Nanobody Changes Against the Glutamine Deamidase CheD

Our target is the probable chemoreceptor glutamine deamidase CheD, and our binder is a nanobody, numbered straight along its chain.

Target sequence: MLPRKFIHVGEIFVGIKPTEIVTVLGSCVSVCLYDKAQMIGGMNHYLLPLWNGNGLESPKFGNVAIPKLIENMENIGCLRCNMEAKIFGGANIHRANSEGQMIGQKNILIAKEILRQWHIPIRAEDTGGNNGRRIMMISDANRIMLKYVQNEMMND
Starting nanobody: QVQLQESGGGLVQAGDSLRLSCTTSGSISSDYVMGWFRQAPGEEREFGASIIKDLLTNYADSVKGRFTISRDNAKNTVYLQMNSLKAEDTAVYYCAASRRIGLYRVEGVDYWGQGTQVTVSS

The two are predicted to dock like this:
Amino acid sequence: MLPRKFIHVGEIFVGIKPTEIVTVLGSCVSVCLYDKAQMIGGMNHYLLPLWNGNGLESPKFGNVAIPKLIENMENIGCLRCNMEAKIFGGANIHRANSEGQMIGQKNILIAKEILRQWHIPIRAEDTGGNNGRRIMMISDANRIMLKYVQNEMMND
Amino acid sequence: QVQLQESGGGLVQAGDSLRLSCTTSGSISSDYVMGWFRQAPGEEREFGASIIKDLLTNYADSVKGRFTISRDNAKNTVYLQMNSLKAEDTAVYYCAASRRIGLYRVEGVDYWGQGTQVTVSS
């Protein structure tokens, strides 16, 4: 039985010991990062794509959360050249015809742009659409279990 | 060789609008983050706005809601639409380009334009 860790918006967790890392995603995105040589995985959960440099440097922003996950893994001995990513979430939970409805898409795009910039390949993704997701990463195996969830569970 | 050339600056009154343009020459690809910084007299150059692709925009708190950055890749041009201008917006405005996603600090900029003066009188 692996220990289970649930992460919320703005949280980052690296499974130094094998862990079931769990989160629930609407328009938010999780990057699941895995070092294939160390067999160590980690996960973040961010709400908004871009911090503008003012105020708290919070991992609720994608441009903070993704570099921080990489750094946290490097700090325990992982190497960027051994890392692979899988990305999840970014659903369109709030149907609107404004820029607000784009938040899921923007969260997906920032993940792809940062991972490309840092030369970390994306091996799988399940992003977009209109449904929320519950994901669980088995941190030492780079396996993600996924269930789609009803939108009413996402709003709470 | 990458060159950035700003245009559209000038003297306006508070409440007016201006549109700045930045035309790129050379090998600026759509992979570059484009942005605008500004420098008031006696102040440090500060972030104003940035755009990744033609979709992901970021704004300093001081201009959010009044300024809009946009990009026309076919014309190799980035625009800054400045509405509801205030005296505090008086500055030299610099076009900036970077391969780094975190284009909100001067240290992240790979290429600068020469700047265009915007003066807002009250």

Every structure and every binding effect here is computed; nothing is measured.

1. We begin with I101L, in the binder's third loop, CDR3. The change appears, in the prediction, to have no effect on binding to the target, so the starting design remains the current lead. I101 packs against the target's I110 and I114. L101 keeps I114 but swaps I110 for E113 and Q117. The two side chains are equally greasy and similar in size, which may be why the exchange comes out even.

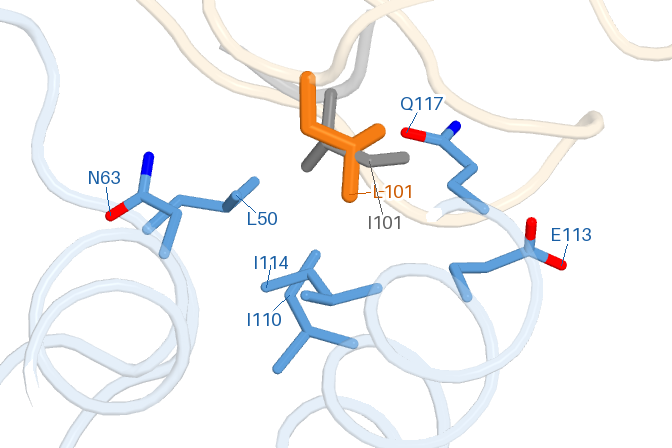
Close-up of I101L, with target residues L50, N63, I110, E113, I114 and Q117; the old side chain is gray, the new one orange and the target blue. These views use one predicted model apiece and draw its polar contacts as dashes; the text goes by what most predictions agree on, which may be fewer bonds.

2. Next is D31W/N58E/I101E, one change in each binding loop. Predicted outcome: a large loss of affinity. The current lead stays. Before the change, D31 in CDR1 forms a salt bridge with the target's R116, N58 in CDR2 hydrogen-bonds through its side chain to the backbone of W51, and I101 packs on I110 and I114. Afterwards the model finds no reliable placement for the new side chains. Putting a charge at 101, among isoleucines, is a plausible problem, but the three changes come together and we cannot divide the blame.

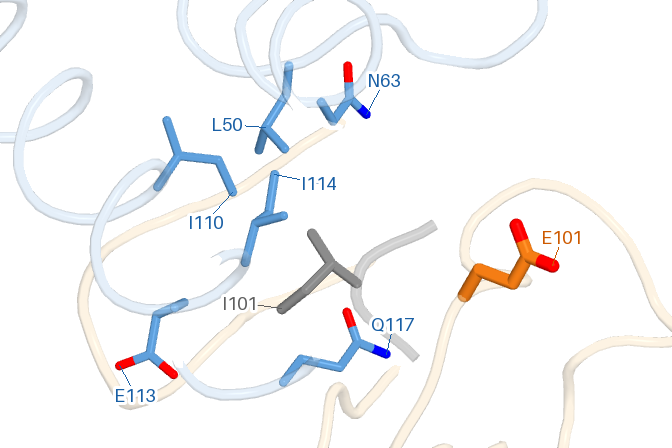
Close-up of I101E, laid onto the earlier design's pose, with target residues L50, N63, I110, E113, I114 and Q117.

3. Now L56F, in CDR2. If this change is made, the binder is predicted to bind the target much worse, and the current lead stays. L56 sits against the target's P49, K106, L109 and I110. For F56 the model gives no trustworthy position. Phenylalanine is greasy too, so greasiness alone is not enough; our inference is that the larger, flat ring does not fit the space leucine fills.

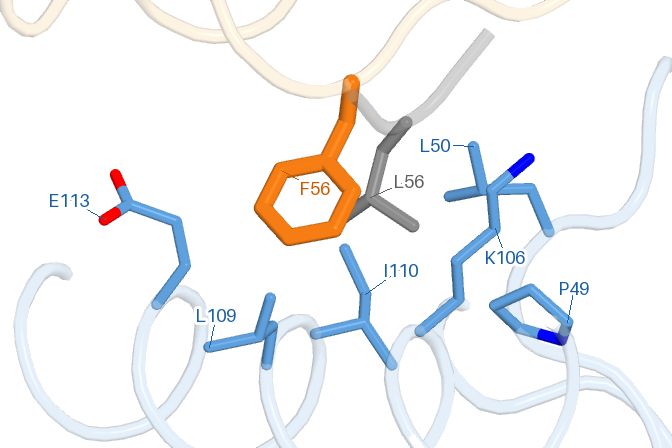
Close-up of L56F, with target residues P49, L50, K106, L109, I110 and E113.

4. The next change is R100H, in CDR3. In comparison to the current lead, the binder carrying R100H shows a predicted gain in affinity for the target, and it becomes the current lead. The contacts say little about why. Both R100 and H100 only graze the target's Q117. Elsewhere, the binder's I52 now packs on E113, which may help, but the contacts don't really settle the matter.

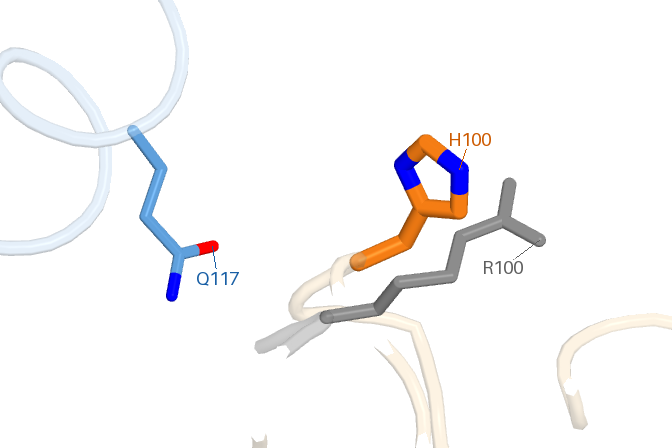
Close-up of R100H, with target residue Q117.

5. Here we have K53R/I101A/V106T, one change in CDR2 and two in CDR3. Together they appear to improve predicted binding to the target, and the triple change becomes the current lead. In the previous lead, K53 lies near the target's R116, like charge beside like. R53 is still near R116 but also forms a salt bridge with E113, a likely contributor. A101 keeps its packing on I114, loses the packing on Q117, and hydrogen-bonds to Q117 through its own backbone. Position 106 has no steady contact before or after. No single change can claim the gain.

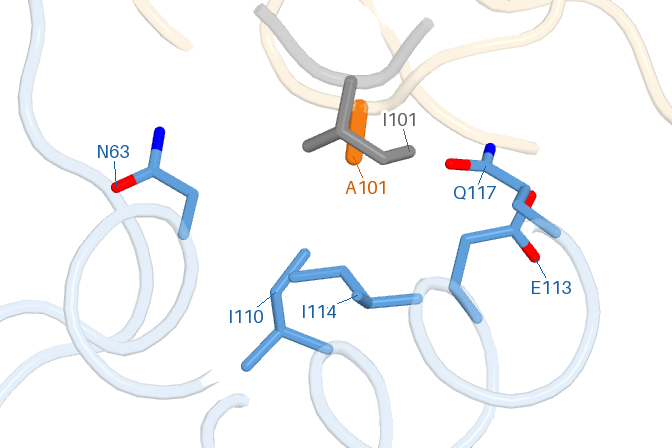
Close-up of I101A, with target residues N63, I110, E113, I114 and Q117.

6. On to I52N, in CDR2. Predicted outcome: a large loss of affinity. The current lead stays. I52 packs on the target's E113, while N52 has no dependable modelled position. Asparagine is polar and gives up the greasy surface of isoleucine, which is our best guess at the cost.

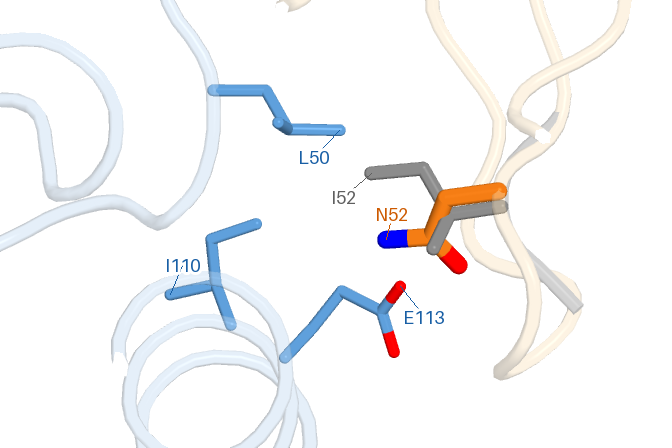
Close-up of I52N, laid onto the earlier design's pose, with target residues L50, I110 and E113.

7. The same position again, now I52Y. If this change is made, the binder is predicted to bind the target worse, though the drop is smaller than with asparagine. The current lead stays. Y52 looks good locally: it packs on L109 and E113 and hydrogen-bonds to E113. But the binder's R53 loses its salt bridge with that same E113, and A101 loses its packing on I114. Perhaps the bulkier tyrosine disturbs its neighbors, trading a charged pairing for a neutral one.

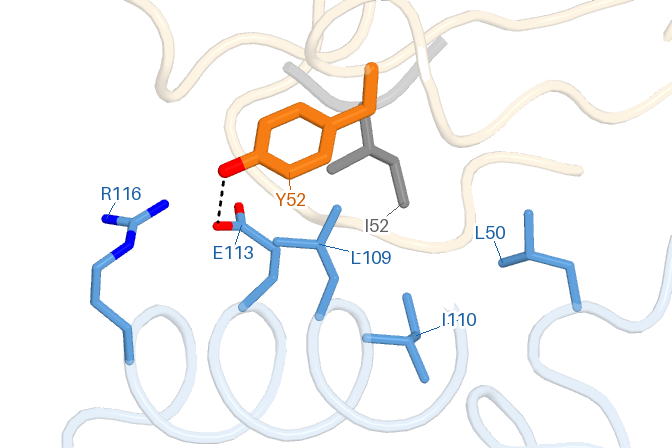
Close-up of I52Y, with target residues L50, L109, I110, E113 and R116.

8. Now V33T/H100R/Y104A/E107S, one change in CDR1 and three in CDR3. In comparison to the current lead, the binder carrying all four shows a predicted gain in affinity for the target, and it becomes the current lead. Y104 packs on the target's W51, N52 and G53; the much smaller A104 keeps W51 and N52. Around it, the binder's F47 gains N52, I52 gains L50 and R105 gains W51, while D31 loses its packing on R116. A smaller residue at 104 may let those neighbors settle closer. Position 100 returns to arginine, still only grazing Q117, and positions 33 and 107 make no steady contact. The credit is shared.

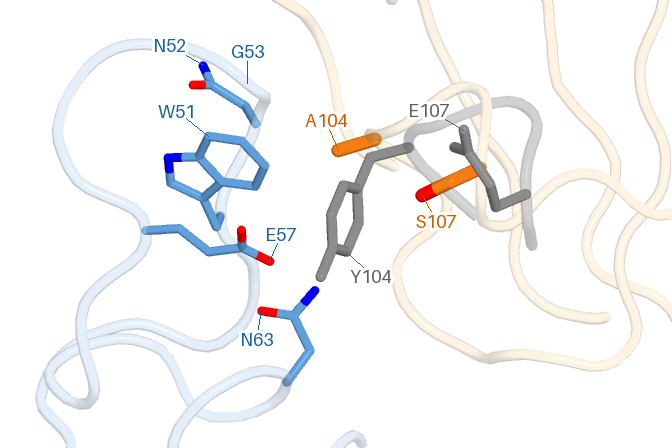
Close-up of Y104A/E107S, with target residues W51, N52, G53, E57 and N63.

9. Next, N58I in CDR2. The change appears to impair predicted binding to the target severely, and the current lead stays. I58 still packs on L50 and N52, as N58 does. What disappears is the side-chain hydrogen bond to the backbone of W51. Isoleucine cannot make one, and that lost bond is the likeliest reason for the fall, even with R53 and L56 gaining some packing nearby.

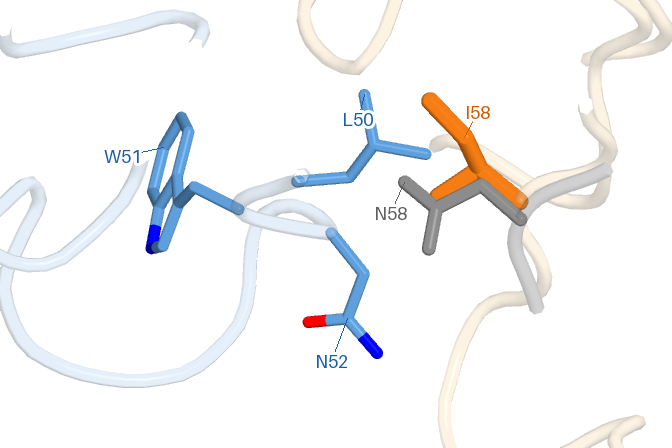
Close-up of N58I, with target residues L50, W51 and N52.

10. Back to position 52 with I52R. Predicted outcome: a large loss of affinity. The current lead stays. I52 now packs on both L50 and E113, and R52 has no position the model trusts. An arginine might be hoped to pair with E113, but R53 already does so. A charged side chain is probably a poor replacement for a greasy one beside L50.

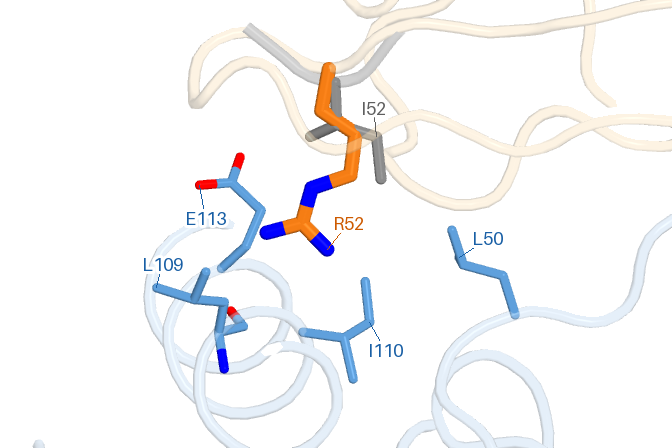
Close-up of I52R, laid onto the earlier design's pose, with target residues L50, L109, I110 and E113.

11. Then T57P/A101V/L103F/A104Y, one change in CDR2 and three in CDR3. If these are made, the binder is predicted to bind the target much worse, and the current lead stays. Some contacts actually grow: V101 adds E113 and Q117 to I114, and Y104 regains G53. Yet the binder's R105 loses its packing on W51 and its salt bridge with E57. That loss may outweigh the gains, though four changes at once leave the cause open.

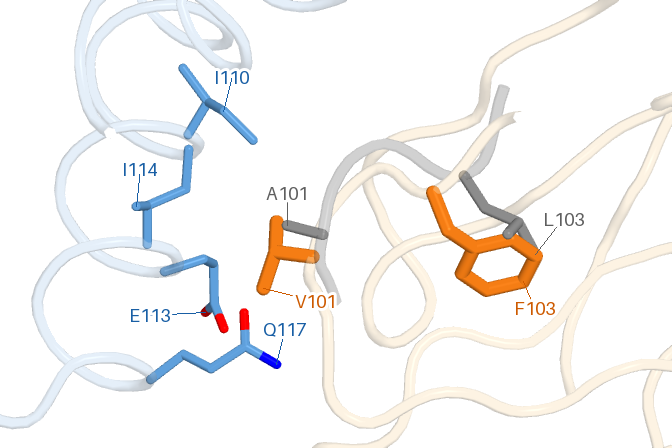
Close-up of A101V/L103F, with target residues I110, E113, I114 and Q117.

12. Now R53Y/R100F/R105W, which replaces three arginines with aromatic residues. In comparison to the current lead, the binder carrying them shows a large predicted loss of affinity for the target. The current lead stays. R53 has its salt bridge with E113, R105 has its own with E57, and R100 only grazes Q117. None of the replacements gets a reliable placement. Tyrosine, phenylalanine and tryptophan carry no positive charge to pair with those glutamates, a reasonable explanation for the group as a whole.

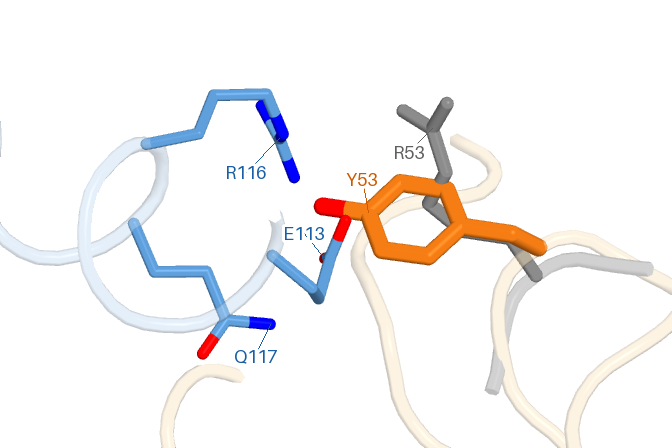
Close-up of R53Y, laid onto the earlier design's pose, with target residues E113, R116 and Q117.

13. Position 56 returns with L56S. This change appears to impair predicted binding to the target severely, and the current lead stays. L56 packs on K106, L109 and I110; S56 has no confident position. Serine is small and polar, so it probably leaves that greasy patch poorly covered.

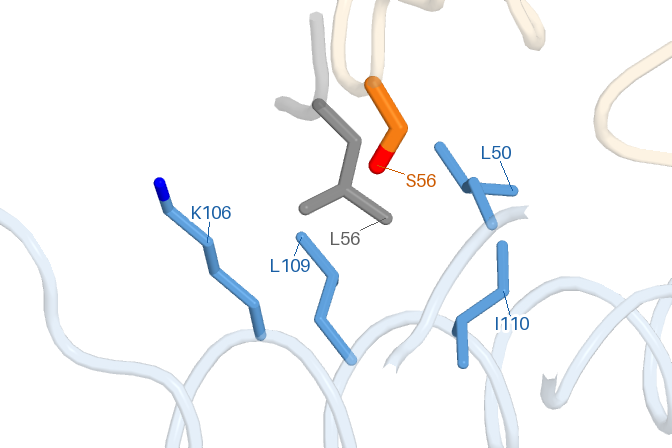
Close-up of L56S, with target residues L50, K106, L109 and I110.

14. Next comes G102K, in CDR3. Predicted outcome: no change in affinity. The current lead stays. G102 has only slight contact with L50 and N63, whereas K102 packs on W51, E57 and N63 and forms a salt bridge with E57. That sounds like a gain, but lysine must shed water to make these contacts, which may cancel the benefit. I52 also loses its packing on L50.

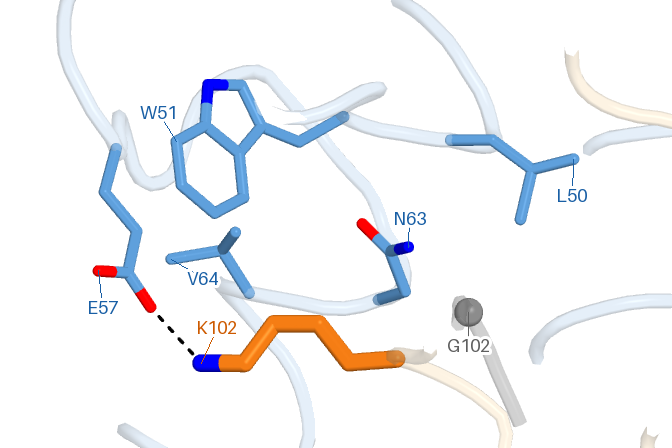
Close-up of G102K, with target residues L50, W51, E57, N63 and V64.

15. Here is R105Y, on its own. If this change is made, the binder is predicted to bind the target much worse, and the current lead stays. Y105 still packs on W51 and E57, and even hydrogen-bonds to E57. The salt bridge, however, is gone. With the packing kept, the missing positive charge is the most likely cause.

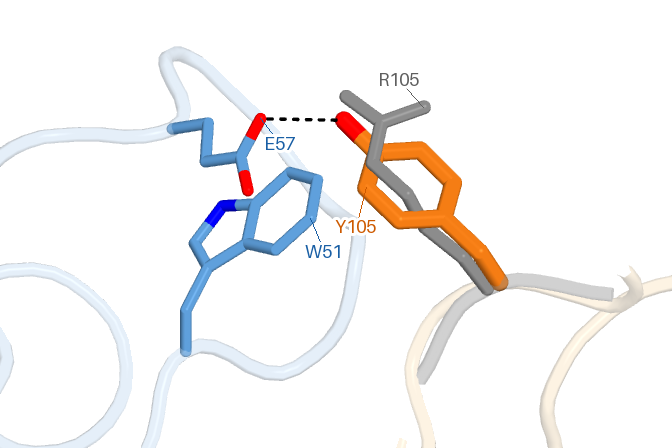
Close-up of R105Y, with target residues W51 and E57.

16. Position 102 again, now G102M. In comparison to the current lead, the binder carrying G102M shows a predicted gain in affinity for the target, and it becomes the current lead. M102 packs on W51 and N63, where glycine has no side chain to offer. Nearby, R100 now packs on W118 and hydrogen-bonds through its side chain to the backbone of Q117, although it also sits near the like-charged R80. Methionine likely covers the surface without lysine's cost of burying a charge.

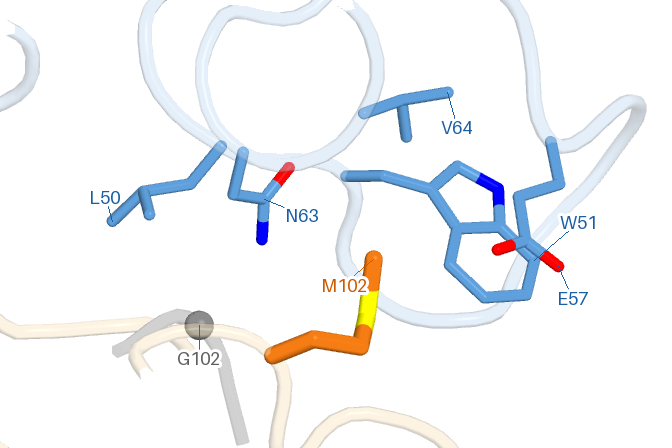
Close-up of G102M, with target residues L50, W51, E57, N63 and V64.

The design with G102M is the overall best, predicted to bind far better than the starting nanobody.

Final nanobody: QVQLQESGGGLVQAGDSLRLSCTTSGSISSDYTMGWFRQAPGEEREFGASIIRDLLTNYADSVKGRFTISRDNAKNTVYLQMNSLKAEDTAVYYCAASRRAMLARTSGVDYWGQGTQVTVSS

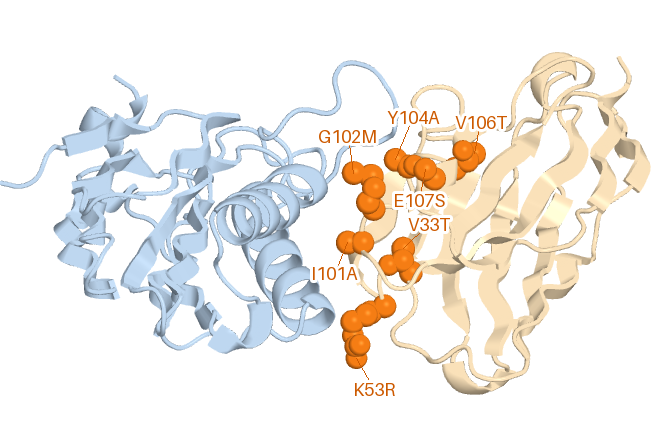
The whole final complex, with the target pale blue, the binder pale orange, and the side chains that differ from the start shown as orange spheres.

So what does this target want from a binder? The predictions favor a greasy, well-fitted CDR2. Position 56 wants leucine against K106, L109 and I110; phenylalanine and serine both fall far behind. Position 52 wants isoleucine, since asparagine, arginine and tyrosine all lose. Position 58 wants asparagine, whose side chain reaches the backbone of W51.

Charge matters at two acidic spots. R105 should stay to pair with E57, because even tyrosine's hydrogen bond does not replace it. Arginine at 53, facing E113, looks favorable, but its changes were only seen in company.

In CDR3, position 102 favors methionine over glycine or lysine. Small alanines at 101 and 104 belong to the best design, though their separate effects are unproven. Position 100 is harder to read, as both histidine and arginine appear in improved designs.

What to avoid, then, is polar or oversized side chains in the CDR2 greasy patch, loss of the arginine facing E57, and judging a change by its number of contacts alone.